# Mutants of a minibinder against a Lutibacter ECF-type sigma factor sensor

The target is a sensor of an ECF-type sigma factor from Lutibacter, possibly a single domain of it.

Target sequence: MKKMKKLLFLTYIILLTTNTSFSQQQNRQRIKALKTAYITEALNLSPNEAEKFWPIYNMYTTKIQALKMSLEGGLQHKVQLAGGIDYLSNKEAQKLIDDVILTEQQITDNKIKLVKELSKIISAVKIIRLKKAEKEFNRRILREFSRRKKLQRQ

Starting binder sequence: DREERRRFLRELARAVYLIALRYEPDFTAEDQNLLDALQAFNQLPLDDLEDEDFAWAEDVLRGVFEAVRREAGEAAYRSMLEELRRLFR

Structure prediction before any mutation:
């Protein structure tokens, strides 16, 4: 039937596009879940601590990451438009410097706020351990995905 | 010099991540793992990085270049190389 074949075609196309988006979304959710589990265990967070910790940690680290991306992306974009660093005018370079100063201040302020808010929830020892746990997680991700790619090459 | 090479690789990894992220919708899930690995490298403090970490990062960078060329096409690959050339000149 013509309607049946069209429905199967549309369903197939939806599945192909959905699978692509679902795969991308599933990978990012998987990485986030892995980090959550790793840090919760590494800090030995109690259920009560974890319930308070994760909303605060996620809010500040998301904001800090967005500020870092904006800083690096903005600099990279302006240098690209000029054709390279040596082609920036003094006016353009001064504007970049001003933006860097403001954004670095915002990053620092949010890092300080994060530590202050976490101090209300977990011990100072757990806050120190957090920095080590974040580093250990990132090194694990770097190694695992690098090794997995090599092993899967044909 | 070793320290100069390490700073260069870090700056390259940062620039490549930002550029390659524009092509992420074209990547396979496996190639997106390479972007996650590159981001993880960029999150590690430079002073805490070991030679092995840089060796892993070089492999990841190679994979990202290959992914852009394969999945986003030759024009996207050449555009990325030109952007990098301007950034590092």
């Amino acid at each position: 039937m013509k309607k049946m074949k069209k429905l199967l075609f549309l369903t197939y196309i939806i599945l192909l596009t959905t699978n692509t988006s679902f795969s991308q979304q599933q990978n990012r959710q998987r990485i986030k879940a892995l980090k959550t589990a790793y840090i919760t265990e590494a800090l030995n967070l109690s259920p009560n601590e974890a319930e308070k910790f994760w909303p605060i940690y996620n809010m500040y680290t998301t904001k800090i990451q967005a500020l870092k991306m904006s800083l690096e992306g903005g600099l990279q974009h302006k240098v690209q438009l000029a054709g390279g660093i040596d082609y920036l005018s003094n006016k353009e370079a001064q504007k970049l410097i001003d933006d860097v100063i403001l954004t670095e201040q915002q990053i620092t302020d949010n890092k300080i706020k994060l530590v202050k808010e976490l101090s209300k929830i977990i011990s100072a020892v757990k806050i120190i351990r957090l920095k080590k746990a974040e580093k250990e997680f990132n090194r694990r991700i770097l190694r695992e995905f690098s090794r997995r790619k090599k092993l899967q090459r044909q | 010099d070793r320290e100069e090479r390490r700073r260069f690789l870090r700056e390259l990894a940062r620039a490549v991540y930002l550029i390659a992220l524009r092509y992420e919708p074209d990547f396979t899930a496996e190639d997106q793992n390479l972007l996650d690995a590159l981001q993880a490298f960029n999150q590690l403090p430079l002073d805490d990085l070991e030679d092995e970490d840089f060796a892993w990062a070089e492999d990841v960078l190679r994979g990202v270049f290959e992914a852009v060329r394969r999945e986003a096409g030759e024009a996207a690959y050449r555009s990325m190389l030109e952007e990098l050339r301007r950034l590092f000149r």

Nothing here is measured in a laboratory: all structures and effects on binding are computational predictions.

1. L21E leaves predicted binding essentially unchanged relative to the template, meaning the best binder so far, here the starting sequence. Leucine and glutamate at this helix 1 position both only graze target M69, which suggests that little depends on the contact. The template is retained.

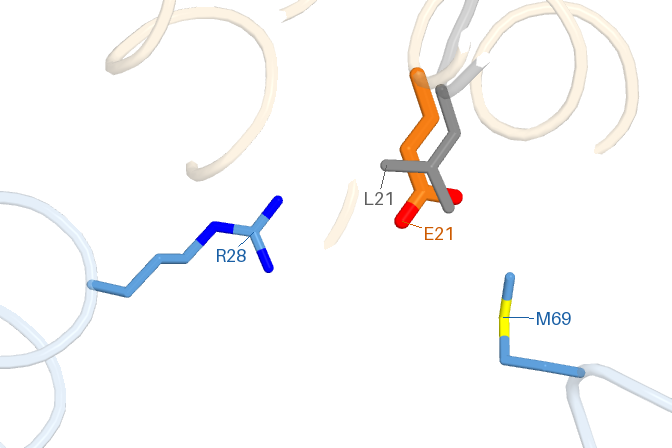
L21E near target R28 and M69, with the old side chain gray, the new one orange and target residues blue. Only one of the repeated predictions is pictured each time, with dashes for its possible hydrogen bonds; the description keeps to bonds found in a majority of the models.

2. W56N improves predicted binding and becomes the template. In helix 3, the tryptophan lies against target L142, R143 and S146. The smaller, polar asparagine still reaches L142 and S146 and now hydrogen-bonds to the serine. Binder E52 and E66 gain salt bridges to target R143 and K149, respectively. Removing the bulky ring may let these charged surfaces fit together more closely.

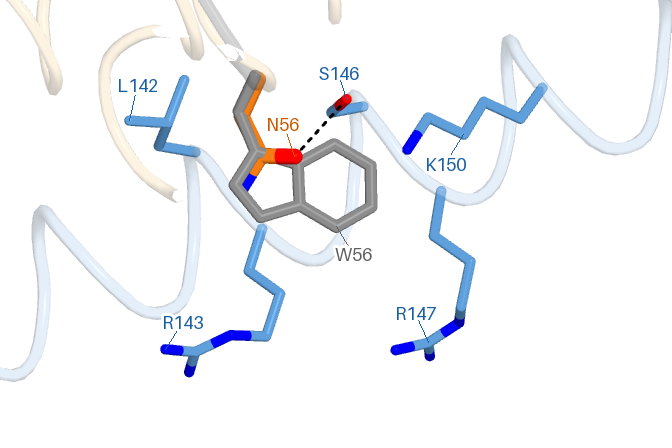
W56N with target L142, R143, S146, R147 and K150.

3. D53V is predicted to destabilize the complex severely and is discarded. The helix 3 aspartate rests against target R139 and forms a salt bridge with it, which valine cannot do. The mutant cannot be placed reliably on the target, so its contacts are unknown, but the charge pair is probably an important anchor.

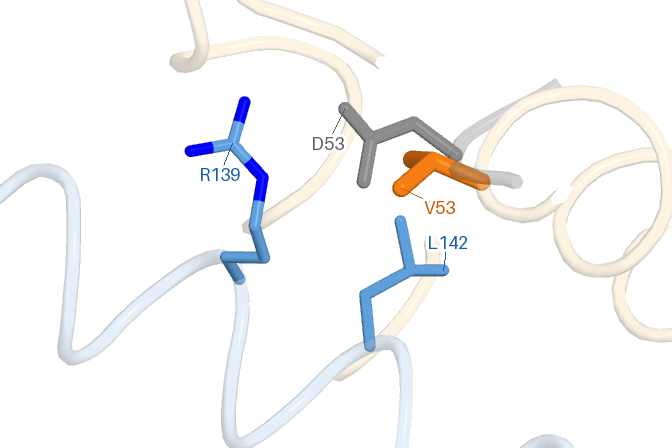
D53V, superposed on the template pose, with target R139 and L142.

4. With L21E/Q32L/D53E/A57L, predicted affinity is much lower. Binder E53 preserves the salt bridge to target R139, E21 meets M69, and L57, like the alanine, only brushes L142. Binder position 32 moves from target Q24 to R30 as the whole pose shifts, bringing helix 1 against target L8, F9 and Y12. Binder E24 loses its salt bridge to target R28, and A37 leaves L142. No single mutation can be blamed, and none is kept.

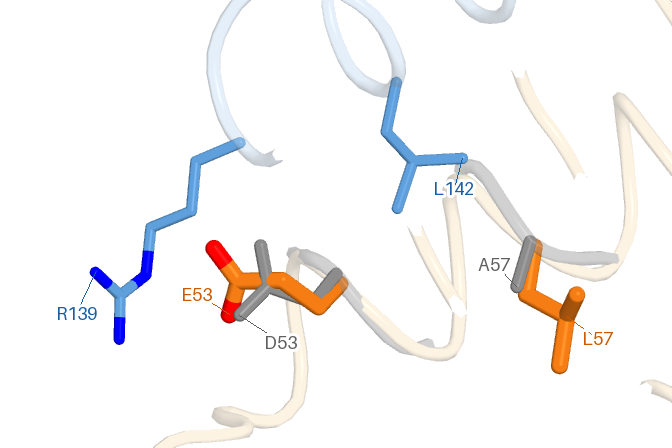
D53E and A57L with target R139 and L142, the old binder superposed on the new pose.

5. E83P reduces predicted binding and is dropped. The helix 4 glutamate touches target Q80 and makes a backbone hydrogen bond with it, whereas proline makes no lasting contact. Binder R86 and L87 also lose hold of target G83 and Q76, respectively. Proline lacks an amide hydrogen and plausibly distorts this part of the helix.

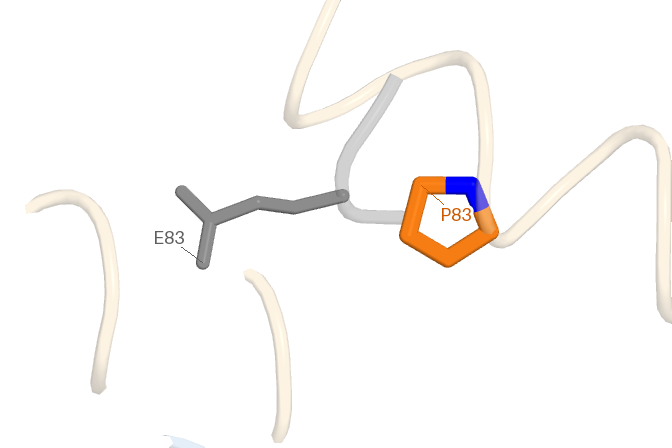
E83P, with the old binder superposed on the new pose and no target residue near enough to draw.

6. F41L is predicted to diminish binding, so the phenylalanine stays. Both side chains reach from helix 2 to target L142, but binder L34 loses contact with target K149, and binder D59 loses its salt bridge to K150. The larger ring may seat the helix better, although the local contacts do not explain the difference.

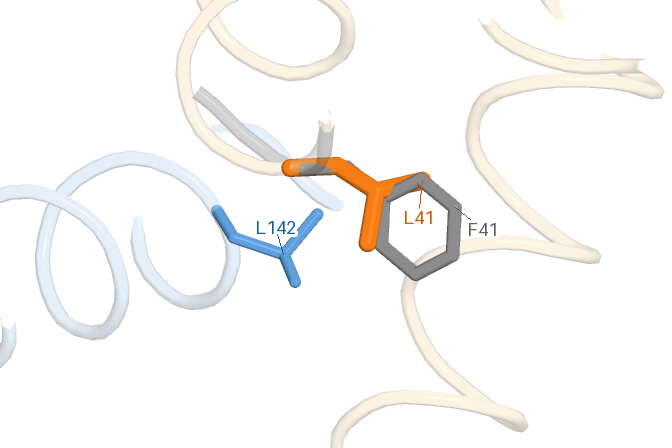
F41L beside target L142.

7. Predicted binding is far weaker for A29E/E30I/Q43R/R89G, which is set aside. Binder R43 keeps the glutamine's hydrogen bond to target Q65 but puts a positive charge near target K35. Position 29 leaves target N27, I30 moves onto Q24, and G89 gives up the arginine's hydrogen bond to the target G83 backbone. The pose shifts, breaking the salt bridge from binder E24 to target R28. Adding positive charge and removing an acid may suit this basic surface poorly, though the effects cannot be separated.

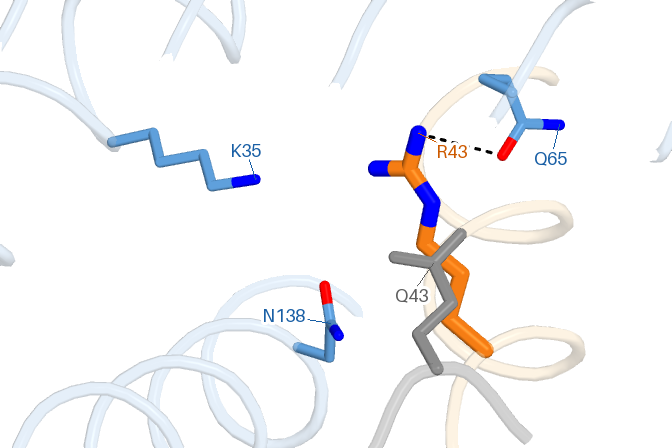
Q43R with target K35, Q65 and N138.

8. N33I/A37L/L44F/R62K sharply reduces predicted binding and is not kept. No dependable model of the complex emerges. In the template, binder N33 hydrogen-bonds to target N27, A37 sits against L142 and F145, and loop residue L44 lies along K135, N138 and R139. Larger side chains at 37 and 44 could crowd this face, while lysine retains the positive charge that R62 holds near target R153.

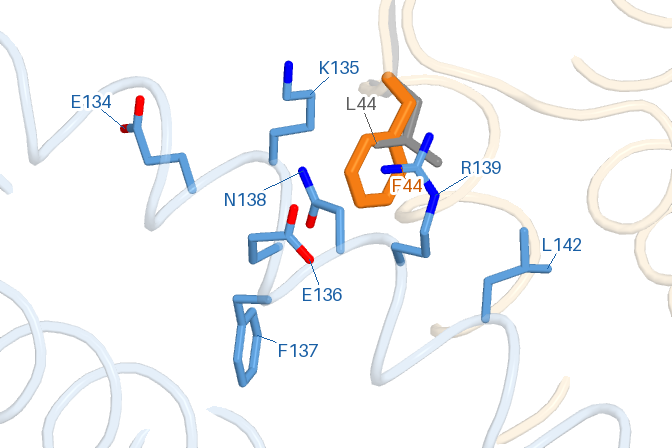
L44F, superposed on the template pose, with target residues including K135, N138, R139 and L142.

9. P25G/L44I/R62E is predicted to stabilize the complex, and all three mutations enter the template. In helix 3, R62E replaces a like-charge encounter with target R153 by salt bridges to K149 and R153, although binder E66 gives up its bridge to K149. Binder G25 keeps the backbone hydrogen bond to target Q24, and I44 stays against N138 and R139. The charge reversal is the likeliest cause, but it is not tested alone.

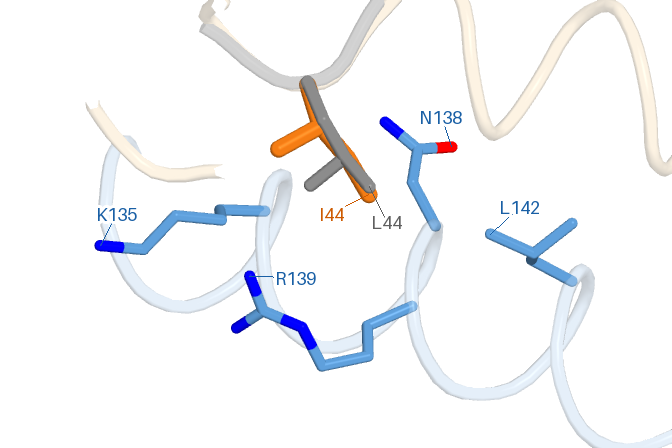
L44I with target K135, N138, R139 and L142.

10. For A15Y/L21W/E30Y, predicted affinity is lower, and the template stands. The aromatic rings find little to hold: in helix 1, Y15 only skims target E72 and W21 has no persistent partner. In helix 2, Y30 leans on target Q152 without the glutamate's hydrogen bond. Losing that bond and a negative charge may contribute.

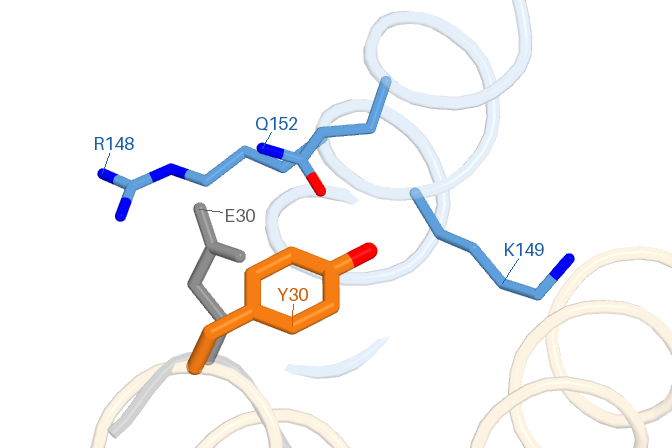
E30Y with target R148, K149 and Q152.

11. L18F/D36A/Q43D/D59N is predicted to boost binding and becomes the template. Binder F18 extends the leucine's contact with target E72 and Q76 to M69 and G73, and neighboring Y17 and I19 join the interface. Binder D43 exchanges a hydrogen bond to target Q65 for a salt bridge to K68. Binder N59 gives up the bridge to target K150 but hydrogen-bonds to S146 and K149. Together these gains appear to outweigh the further loss of bridges from binder D36 to target R28 and from binder R14 to target E72.

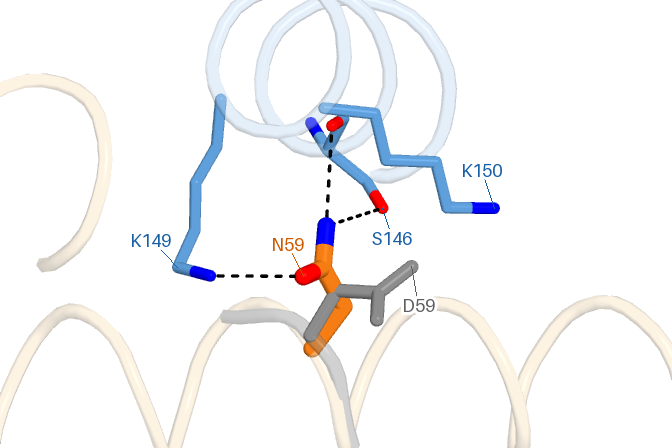
D59N with target S146, K149 and K150.

12. N33S makes no appreciable difference to predicted binding and is not adopted. The serine in helix 2 still touches target F145 but lacks the asparagine's hydrogen bonds to N27 and R30. Those bonds seem dispensable, or are offset by new contacts such as a hydrogen bond from binder D43 to target Q65.

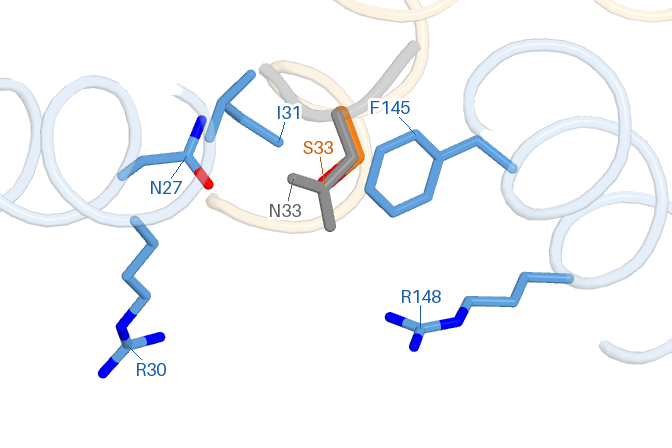
N33S with target N27, R30, I31, F145 and R148.

13. E24Q/N33H/A37N greatly weakens predicted binding and is discarded. The mutant has no trustworthy placement, so any explanation rests on the template. E24Q removes the charge that pairs with target R28, N33H adds a ring beside target F145, and A37N puts a larger, polar group against hydrophobic L142 and F145. Any of these could be responsible.

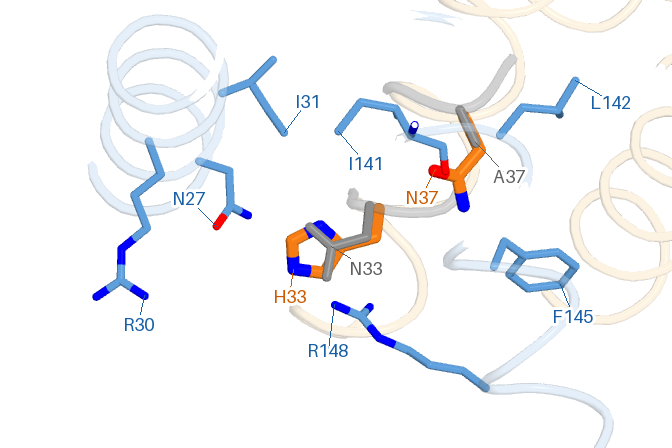
N33H and A37N with target residues including N27, R30, L142 and F145.

14. Predicted binding is reduced by R14F/I19R/R89M, leaving the template in place. In helix 1, F14 settles against target E72, while R19 forms a salt bridge to E72 and a hydrogen bond to Q76. However, M89 loses the arginine's bridge to target D86, binder D43 loses its bridge to K68, and binder A15 its backbone bond to Q76. The new interactions apparently fail to compensate.

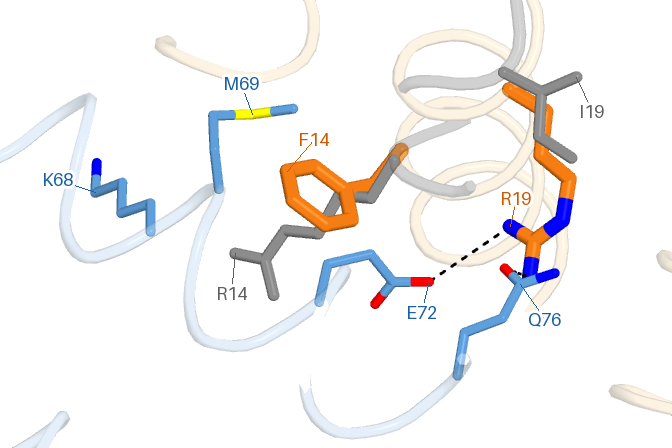
I19R and R14F with target K68, M69, E72 and Q76.

15. L21T/A37W/A57V lowers predicted affinity and is not carried forward. Binder W37 keeps the alanine's contacts with target L142 and F145 and adds a hydrogen bond to the L142 backbone. Yet binder F41 separates from L142, and I44 and E50 pull back from target R139, as though the ring props the surfaces apart. Binder T21 loosens its contact with target M69, and V57 has no stable partner, so the cause remains uncertain.

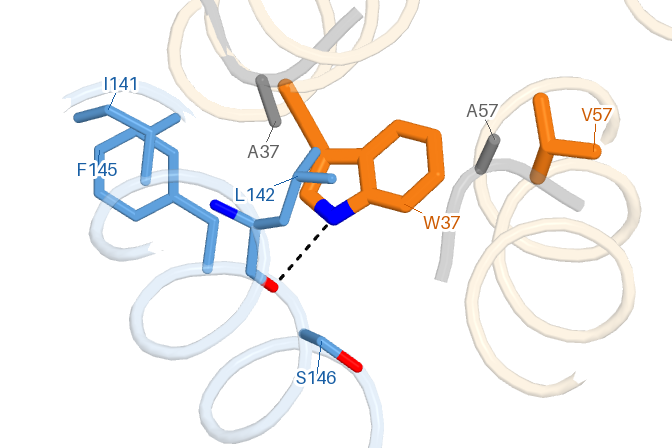
A37W and A57V with target I141, L142, F145 and S146.

16. A36W/A37I/L49E/E50A is predicted to destabilize the complex strongly and is dropped. Binder W36 and I37 both press against target I141, while binder A40 loses it and D53 loses L142. In the loop, A50 cannot keep the glutamate's salt bridge to target R139, and E49 is only marginally in contact. Crowding along helix 2 and the lost charge pair may both matter.

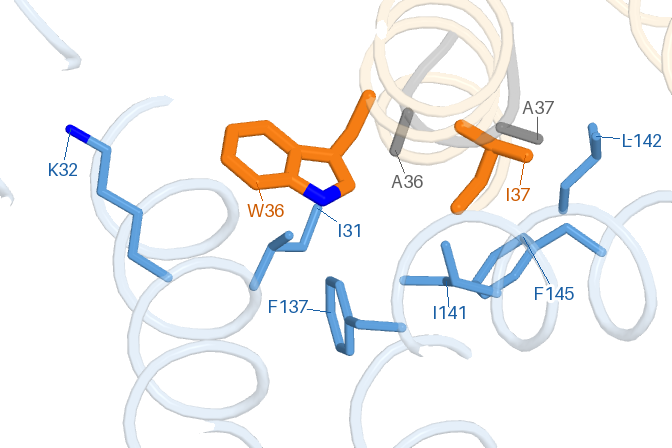
A37I and A36W with target residues including I31, I141, L142 and F145.

17. With R14K/F18L/A29E/D47E, predicted binding is about the same, and the template is retained. Binder K14 gains a salt bridge to target E72 and E29 gains one to R30, while position 47 stays out of contact. Binder L18 still meets target M69, E72 and Q76 but not G73, and neighboring helix 1 contacts lapse. The gains and losses may cancel.

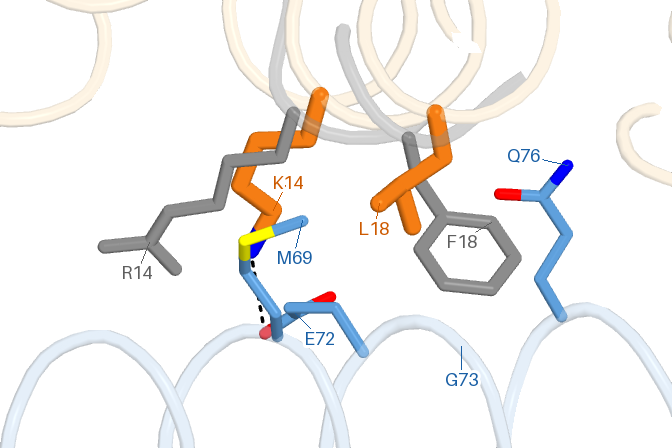
F18L and R14K with target M69, E72, G73 and Q76.

The best design is mutant 11, which carries L18F/P25G/D36A/Q43D/L44I/W56N/D59N/R62E. Its interface is modelled with confidence, and its predicted binding is much stronger than that of the starting binder.

Final binder sequence: DREERRRFLRELARAVYFIALRYEGDFTAEDQNLLAALQAFNDIPLDDLEDEDFANAENVLEGVFEAVRREAGEAAYRSMLEELRRLFR

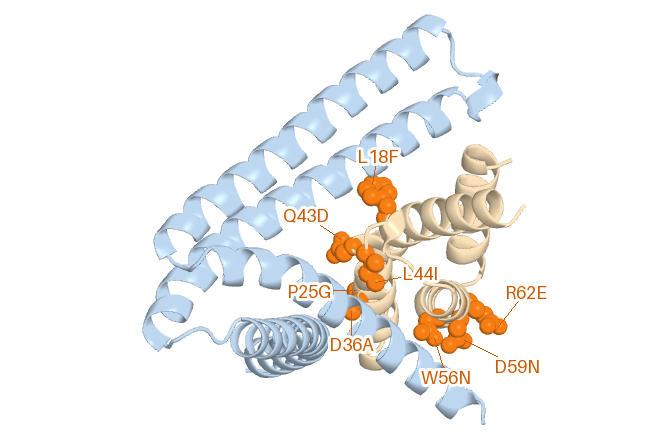
The final complex, with the target pale blue, the binder pale orange and side chains that differ from the start as orange spheres.

The predictions favor an acidic binder face along the target's basic C-terminal helix. Binder D53 pairs with target R139, supported by D48 and E50, while E52 meets R143 and E62 meets K149 and R153. Elsewhere, binder E24 and D43 pair with target R28 and K68. Near target S146, compact hydrogen-bonding side chains are favored, as in binder N56 and, less certainly, N59.

Against target L142 and F145, the models prefer phenylalanine at binder position 41 and appear to need a small residue at 37. Every larger replacement at 37 occurs in a mutant with weaker predicted binding, though always alongside other mutations. Leucine or isoleucine suits position 44, and phenylalanine or leucine at 18 covers target M69, E72 and Q76. Glutamate at 21 and serine at 33 are tolerated. The predictions argue against removing the charge at 53 or placing proline at 83 and, more tentatively, against adding bulk at 36 and 37 or positive charge near the target's lysines and arginines.